Designing a minibinder against an NADPH-dependent FMN reductase-like protein

This site posed the problem of gripping a surface with few large side chains to hold. It consisted of short helical stretches and loops rich in glycine and alanine, so a binder had to cover nonpolar patches while accommodating exposed backbone groups and an acidic edge. The target was an NADPH-dependent FMN reductase-like domain-containing protein from Streptomycetaceae, and the sequence used may be a single domain of it. All structures and outcomes here were predicted from a structural model, and however plausible, none was verified by experiment.

Target sequence: MKILGLCGSLRSGSLNAAVLRAAAELTPPPRELAVDPGLDRLPFFNADVEQTALPGVVAELRAAVGAADALLIVTPEYAHGTSGVLKNALEWLVGGGEIAAKPVALASASPAITGGDRARAWLAETLTVMGAQVIPQDLRIPQATLKIADGRVTDEATREALATLLDDLAHAVAEAREASGTFAS

Starting binder, 70 residues: RLRLLGADEVREFLRATIAKGFAAPVEFFMSVYGIGSPEDLAADEPSRRRFLRVYEKNRPAWERQARARQ

A model of the two together, with the target as the first chain:
Amino acid sequence: MKILGLCGSLRSGSLNAAVLRAAAELTPPPRELAVDPGLDRLPFFNADVEQTALPGVVAELRAAVGAADALLIVTPEYAHGTSGVLKNALEWLVGGGEIAAKPVALASASPAITGGDRARAWLAETLTVMGAQVIPQDLRIPQATLKIADGRVTDEATREALATLLDDLAHAVAEAREASGTFAS
Amino acid sequence: RLRLLGADEVREFLRATIAKGFAAPVEFFMSVYGIGSPEDLAADEPSRRRFLRVYEKNRPAWERQARARQ
């Protein structure tokens, strides 16, 4: 199982980047988690640009999403919503259709006690309309400055919850393969 | 197949698709591309071809979602 990790934060010391790194550490072979190089590489969505000359970095994102068995999306909550870079990435993914039937897990880390509820809710609704299979299990990490230090998730209960989320995502991938009738031959 | 349909055929296809419960994903696609109606989507060859490719990839998932809402 190949998981593509998308991080909605760009800043150094990002709590959400630390979560995604921990998810990669908790994904032993034969599973693998590849982290996207950074959503700031994408130009702003423009339908005219898409039609005339698809940017190479957009084609790379679409190919990575298409090749992945599942997505793990880790978002901050900026101004009551998901980040601008995640919003922009989703806009680019509409026209390619690579999100279709894709199992997706959502996570958020926030210093606040709410843990990013609005951002996750917005993402779940939008991804569902795009045809993704957003799993009902998500990961909320409230008060994340107490649970993440020096770019690492240090809280053991949080690490266990993240490992459980990854197992839930793997189960959703197995169910999606059975429903499609896909076989290894 | 679907992507080989002309404008009139796609117009009728879109009307039937919306009637089957796929209005939300069709409207979502149109909003991203600044398309004001299913008729305009059908009339614009690059847009209708793009939509039909996305539709073919999504059809199983959208059909499952539509049945769950019944």

The starting binder met the target with its second and fourth helices. Each variant was built on, and compared with, the best design so far, called the baseline.

1. Phe28Tyr added a hydroxyl to a ring on the binder's second helix that lay against the target's Val94, Thr126, Val129 and Met130. The variant underperformed badly in silico and was dropped. It could not be placed reliably on the target, so its contacts were uncertain, but a hydroxyl may have been costly to bury in such a nonpolar patch.

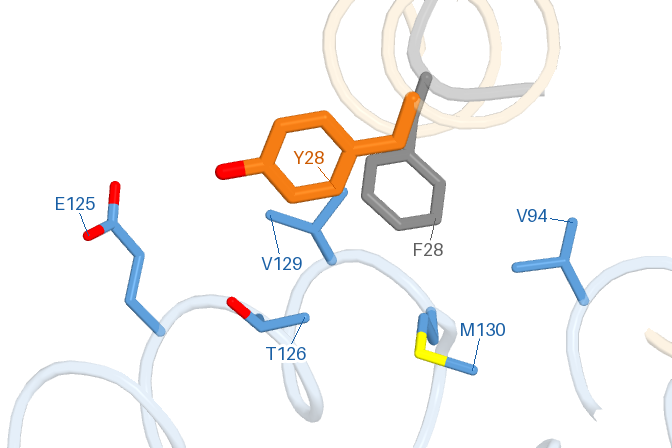
Phe28Tyr near target Val94, Glu125, Thr126, Val129 and Met130, with the old side chain in gray, the new one in orange and target residues in blue. The close-ups each come from a single predicted structure, whose polar contacts are dashed; the discussion ignores those that don't recur across predictions.

2. Gln65Phe, on the fourth helix, replaced a glutamine that rested on target Thr128 and hydrogen-bonded to its backbone. The modelled interaction got weaker, and the baseline stood. Again no trustworthy binding arrangement emerged. A phenyl ring cannot make that hydrogen bond, which may account for the loss.

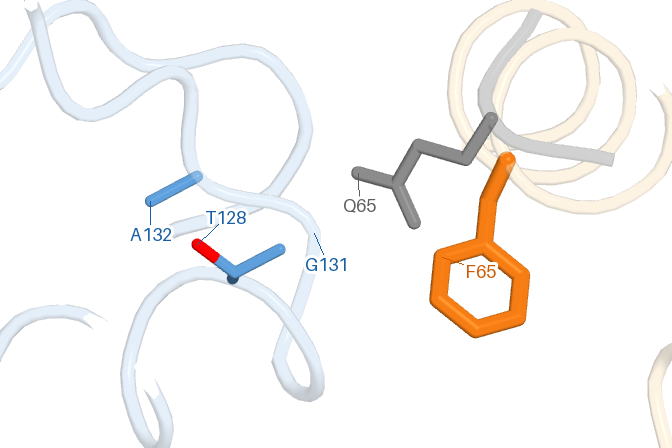
Gln65Phe, with the variant laid onto the earlier design's pose, near target Thr128, Gly131 and Ala132.

3. Ala61Val enlarged a fourth-helix residue that only grazed the target's Ala101 and Gly131. This was predicted to boost binding, and the variant became the baseline. Valine made proper contact with both residues, its extra methyl groups probably filling space that these small loop residues left open.

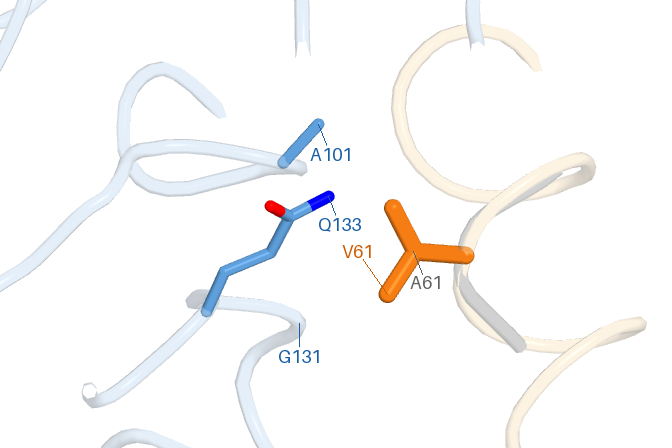
Ala61Val near target Ala101, Gly131 and Gln133.

4. Arg50Lys exchanged one cation for another on the fourth helix, where the binder's arginine formed a salt bridge with the target's Glu50 and lay against its Gly95. Predicted binding was essentially unchanged, and arginine stayed. Lysine kept both interactions, suggesting that a positive charge on a long side chain mattered more than the guanidinium group itself.

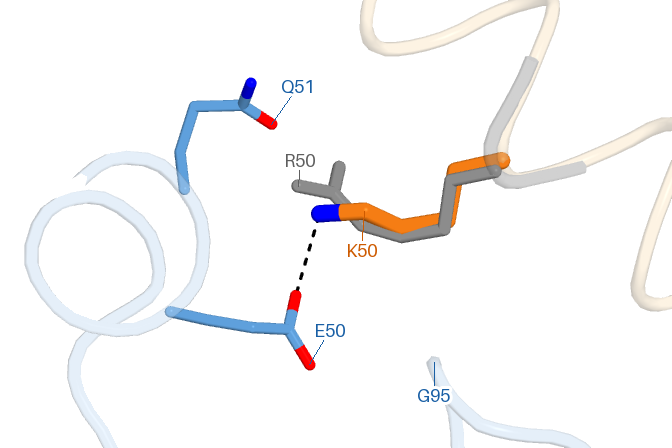
Arg50Lys near target Glu50, Gln51 and Gly95.

5. Arg50Glu/Arg53Leu reversed the charge of that salt-bridging arginine and also replaced a neighbouring one that just brushed target Gly95. The pair underperformed in silico and was discarded. The binder's new glutamate sat close to the target's Glu50, Leu53 found no lasting partner, and binder Pro46 lost contact with target Gln51. Repulsion in place of a salt bridge was the likeliest cause, although the two mutations were not tested separately.

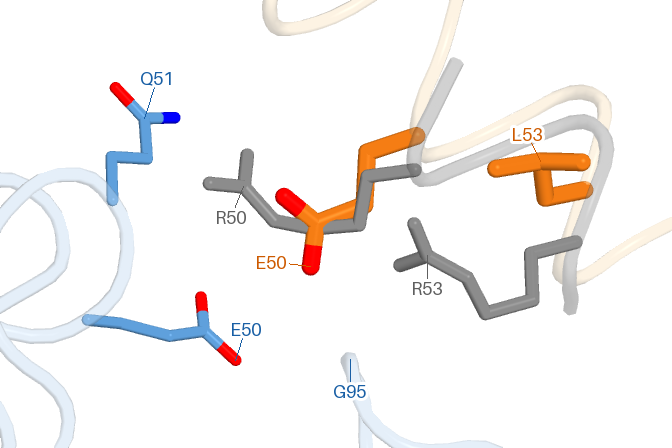
Arg50Glu/Arg53Leu near target Glu50, Gln51 and Gly95.

6. Asn58Ala trimmed a fourth-helix side chain that leaned on target Ala100. The modelled interaction got stronger, and the mutation joined Val61 in the baseline. Alanine itself only skimmed the target's Ala100, Met130 and Gly131. Elsewhere, binder Pro25, Trp62 and Gln65 gained contact with target Val129, Gly131 and Thr128 respectively, while binder Lys57 lost its hydrogen bond to the backbone of target Gly96. Removing a polar amide from these nonpolar surroundings may have let the helix settle more comfortably.

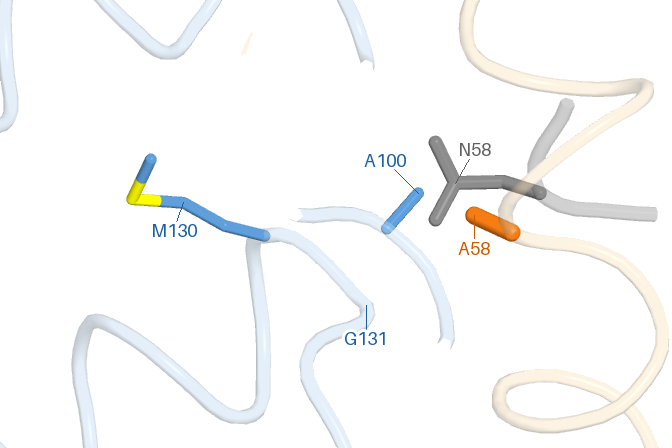
Asn58Ala near target Ala100, Met130 and Gly131.

7. Leu41Met altered a residue on the binder's third helix that had no consistent contact with the target. The variant performed about as well as the baseline in silico and was not adopted. Methionine also stayed clear of the target, as might be expected of a conservative swap away from the interface. A hydrogen bond appeared between binder Arg53 and the backbone of target Gly96, without evident benefit.

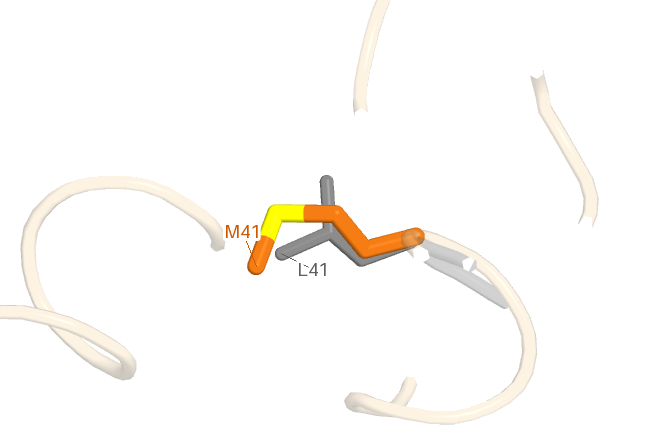
Leu41Met, with no target residue close enough to be drawn.

8. Tyr33Ile removed a second-helix tyrosine that contacted the target's Phe45, Ala47 and Glu50 and hydrogen-bonded to both Glu50 and the Gly95 backbone. It was predicted to diminish binding sharply and was rejected. Isoleucine made only glancing contact with target Ala47, Glu50 and Gln51, and binder Pro25, Pro46 and Arg50 lost their packing against target Val129, Gln51 and Gly95. With neither the ring's reach nor its hydroxyl, isoleucine apparently could not anchor this edge, and the loosening spread.

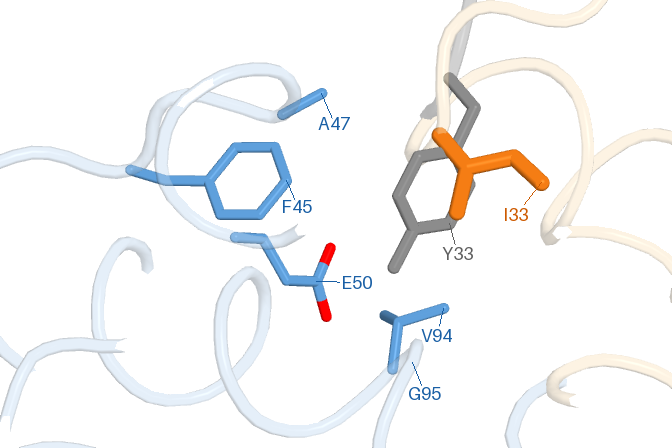
Tyr33Ile near target Phe45, Ala47, Glu50, Val94 and Gly95.

9. Lys57His put a ring in place of a flexible fourth-helix side chain that ran along target Gly97. The modelled interaction weakened, so lysine was retained. Histidine hardly reached the target's Gly97, Ala100 and Ala101, and binder Pro46 and Arg50 both lost their hold on target Gln51, though binder Arg53 gained the Gly96 backbone bond. The shorter, stiffer residue probably followed this loop less well.

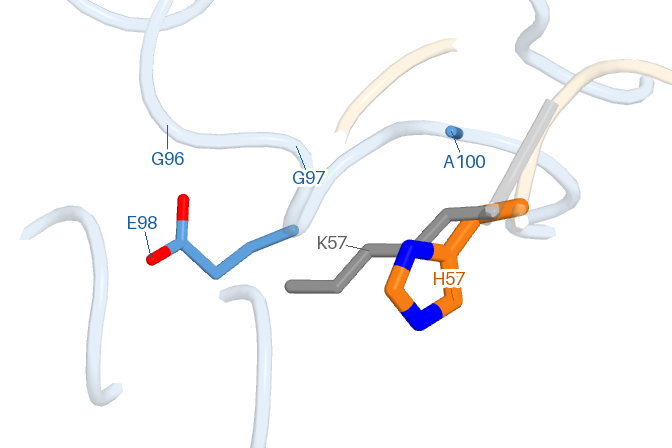
Lys57His near target Gly96, Gly97, Glu98 and Ala100.

10. Val54Leu lengthened a fourth-helix residue that sat against target Gly95. This variant underperformed in silico and was set aside. Leucine gave up that contact for light touches on target Ala100 and Met130. Binder Val61 and Trp62 gained contacts with target Gln133 and the Thr128 backbone, but the Arg50 salt bridge disappeared, as did the contacts of binder Tyr33 with target Phe45 and binder Pro46 with target Gln51. The added bulk may have tilted the helix away from the acidic edge.

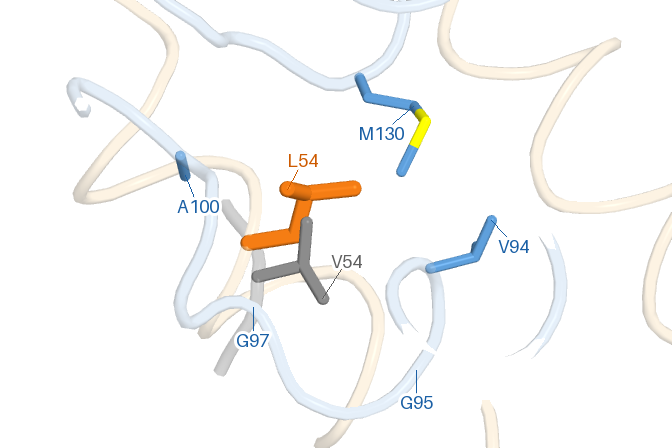
Val54Leu near target Val94, Gly95, Gly97, Ala100 and Met130.

11. Pro25Gln introduced a polar side chain on the second helix, where proline rested against target Val129. The modelled interaction held about level, and proline remained. Glutamine touched Val129 only lightly, and binder Tyr33 lost contact with target Phe45, so neither contact seemed decisive.

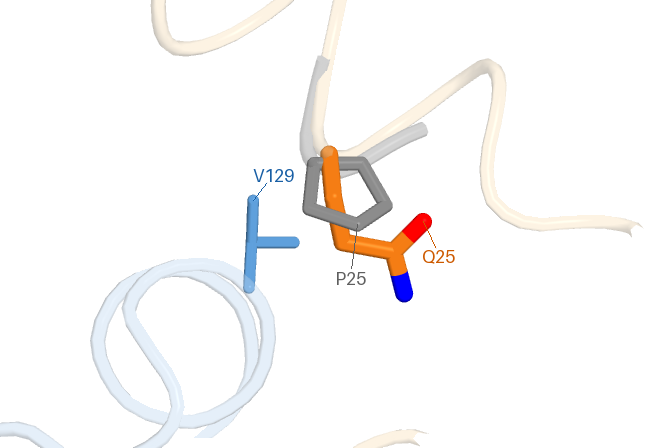
Pro25Gln near target Val129.

12. Arg64Lys shortened a fourth-helix side chain that had only marginal contact with target Gln133. No real change in binding was predicted, and the baseline was kept. Lysine did not engage the target, suggesting that the arginine's contact had contributed little.

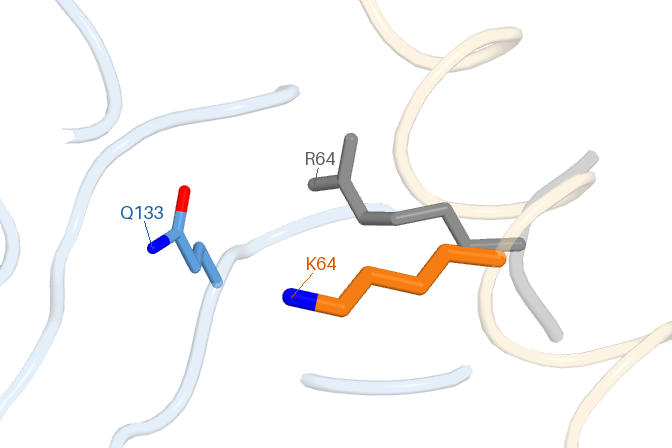
Arg64Lys near target Gln133.

13. Phe29Leu replaced a second-helix ring that lay just within reach of target Val94. The mutation was predicted to diminish binding and was not kept. Leucine brushed Val94 much as before, so the local contact did not explain the result. Contacts shifted elsewhere: binder Pro25 left target Val129, binder Arg50 lost its hydrogen bond to target Gln51, and binder Lys57 moved from target Gly97 to Ala100, while binder Arg53 and Trp62 gained backbone hydrogen bonds. Perhaps the ring had helped hold the binder's helices in position.

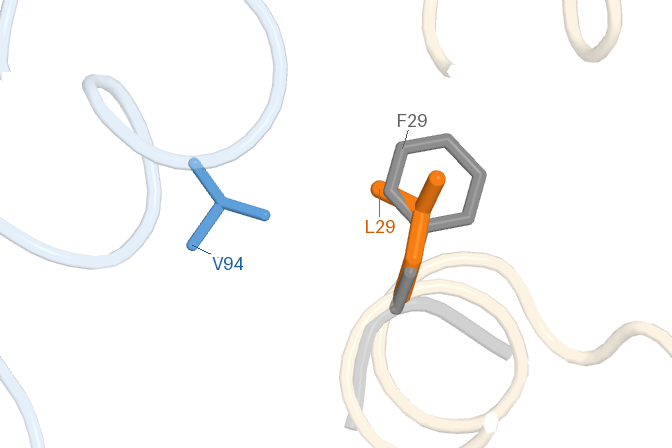
Phe29Leu near target Val94.

14. Phe28Leu/Tyr33Leu made two aromatic residues aliphatic, one covering the target's Val94, Thr126, Val129 and Met130, the other spanning its Phe45, Ala47, Glu50 and Gly95. The modelled interaction got much weaker, and both rings stayed. Leu28 no longer reached target Thr126, and Leu33 traded the tyrosine's contacts for a backbone hydrogen bond with target Gln51. Binder Pro46 and Arg50 also lost contacts, which gains by Arg53 and Trp62 did not offset. The leucines probably covered too little surface, but this variant alone could not apportion the loss.

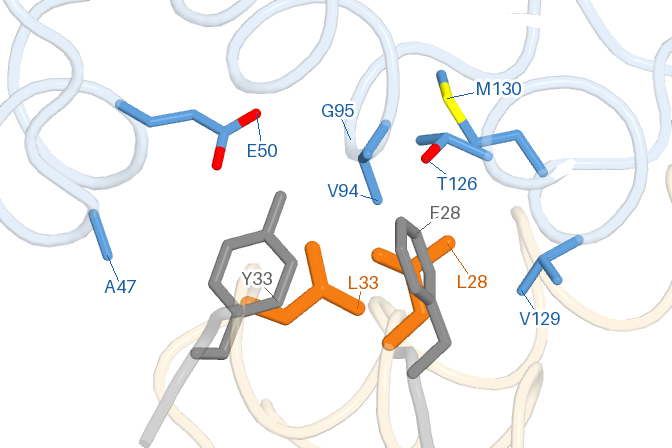
Phe28Leu/Tyr33Leu near target Ala47, Glu50, Val94, Gly95, Thr126, Val129 and Met130.

15. Phe28Tyr/Ser37Asp again placed tyrosine over the nonpolar patch around target Val94 and Met130, now with an acidic replacement for a binder loop serine that did not engage the target. The combination underperformed in silico and was dropped. This time tyrosine kept the phenylalanine's contacts, and Asp37 stayed off the target. The contacts thus offered no explanation, though a poorly accommodated hydroxyl would fit both tyrosine variants. The milder loss could not be credited to Asp37, because the baseline had also changed since variant 1.

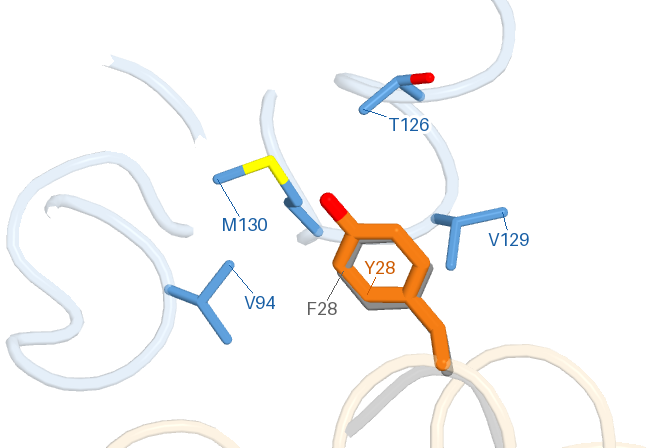
Phe28Tyr near target Val94, Thr126, Val129 and Met130.

16. Phe28Pro put proline into the second helix, in place of the ring over target Val94, Thr126, Val129 and Met130. A large drop in binding was predicted, and the variant was rejected. Its position on the target could not be established with confidence. Proline offers far less surface and lacks the amide hydrogen used in helical hydrogen bonding, so both packing and helix may have suffered.

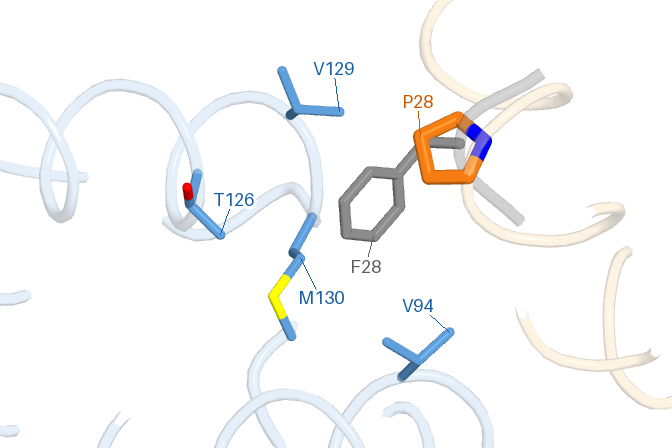
Phe28Pro near target Val94, Thr126, Val129 and Met130.

17. Phe28Leu alone replaced the ring on that same target patch, leaving binder Tyr33 intact. The modelled interaction was weaker, and phenylalanine was retained. Leucine held target Val94, Val129 and Met130 but missed Thr126. Binder Ala24, Val54 and Trp62 picked up contacts, while binder Pro46 and Arg50 let go of target Gln51 and binder Gln65 lost its bond to the target's Thr128 backbone. Hydrophobicity alone therefore seemed insufficient at position 28. Since variant 14 fared much worse against the same baseline, Tyr33Leu probably carried a cost of its own.

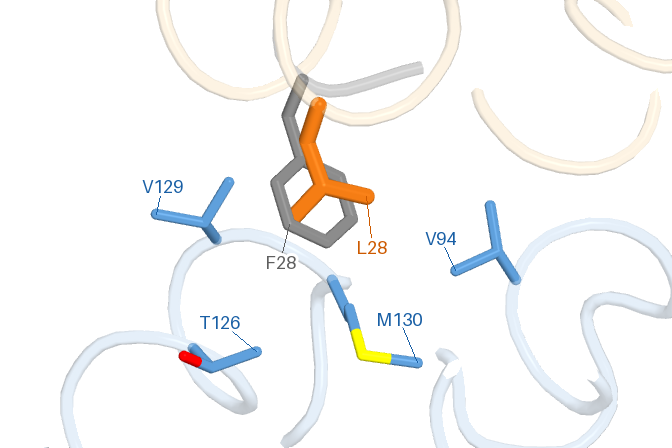
Phe28Leu near target Val94, Thr126, Val129 and Met130.

18. Ser47Asn/Ala66Leu changed two fourth-helix residues, neither of which was in regular contact with the target. The variant outperformed the baseline in silico, and both mutations were carried forward. The new side chains also stayed off the target. Binder Arg50 gained packing against its salt-bridge partner, target Glu50, while binder Lys57 lost contact with target Gly97. These small shifts did not clearly explain the gain. An indirect effect on the helix was possible, and neither mutation could be credited individually.

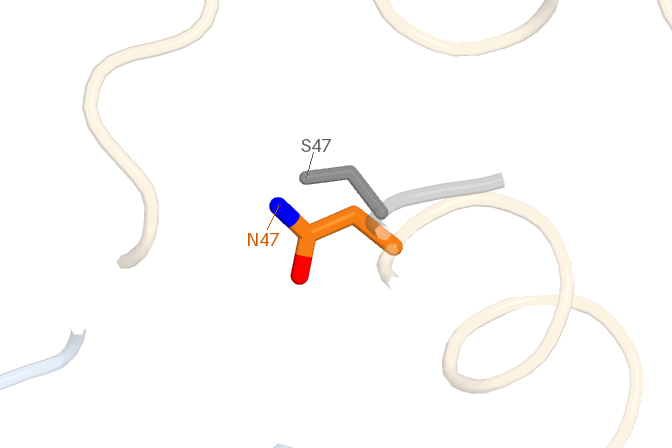
Ser47Asn, with no target residue close enough to be drawn.

Variant 18 was the best design overall. It carried Ser47Asn/Asn58Ala/Ala61Val/Ala66Leu, had a confidently modelled interface, and far outperformed the starting binder in silico.

Final binder: RLRLLGADEVREFLRATIAKGFAAPVEFFMSVYGIGSPEDLAADEPNRRRFLRVYEKARPVWERQLRARQ

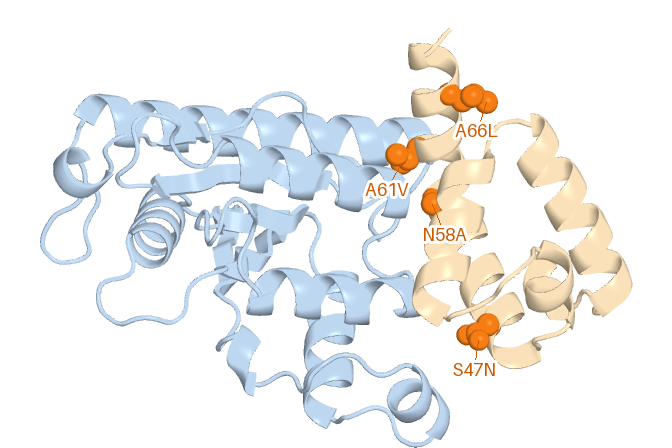
The final complex, with the target in pale blue, the binder in pale orange and the side chains that differ from the start as orange spheres.

For this target, the predictions favored two aromatic anchors on the binder's second helix. Position 28 did best with phenylalanine, covering the target's Val94, Thr126, Val129 and Met130. Position 33 did best with tyrosine, whose ring and hydroxyl engaged the target's Ala47, Glu50 and Gly95 backbone. Beside them, phenylalanine was preferred to leucine at 29, and Val32, which was never varied, contacted target Phe45 and Val94.

On the fourth helix, the predictions favored arginine or lysine at 50, facing the target's Glu50, and close size matching along the glycine- and alanine-rich surface: valine at 54, alanine at 58 and valine at 61. Flexible lysine was preferred at 57, and glutamine at 65 bonded to the target's Thr128 backbone, with binder Trp62 bonding to the adjacent Val129 backbone. Asn47 and Leu66 were favored as a pair for unclear reasons, while positions 25, 41 and 64 tolerated the substitutions tried. The predictions argued against tyrosine, leucine or proline at 28, aliphatic residues at 33, extra bulk at 54, histidine at 57, phenylalanine at 65 and, probably, a negative charge facing the target's Glu50.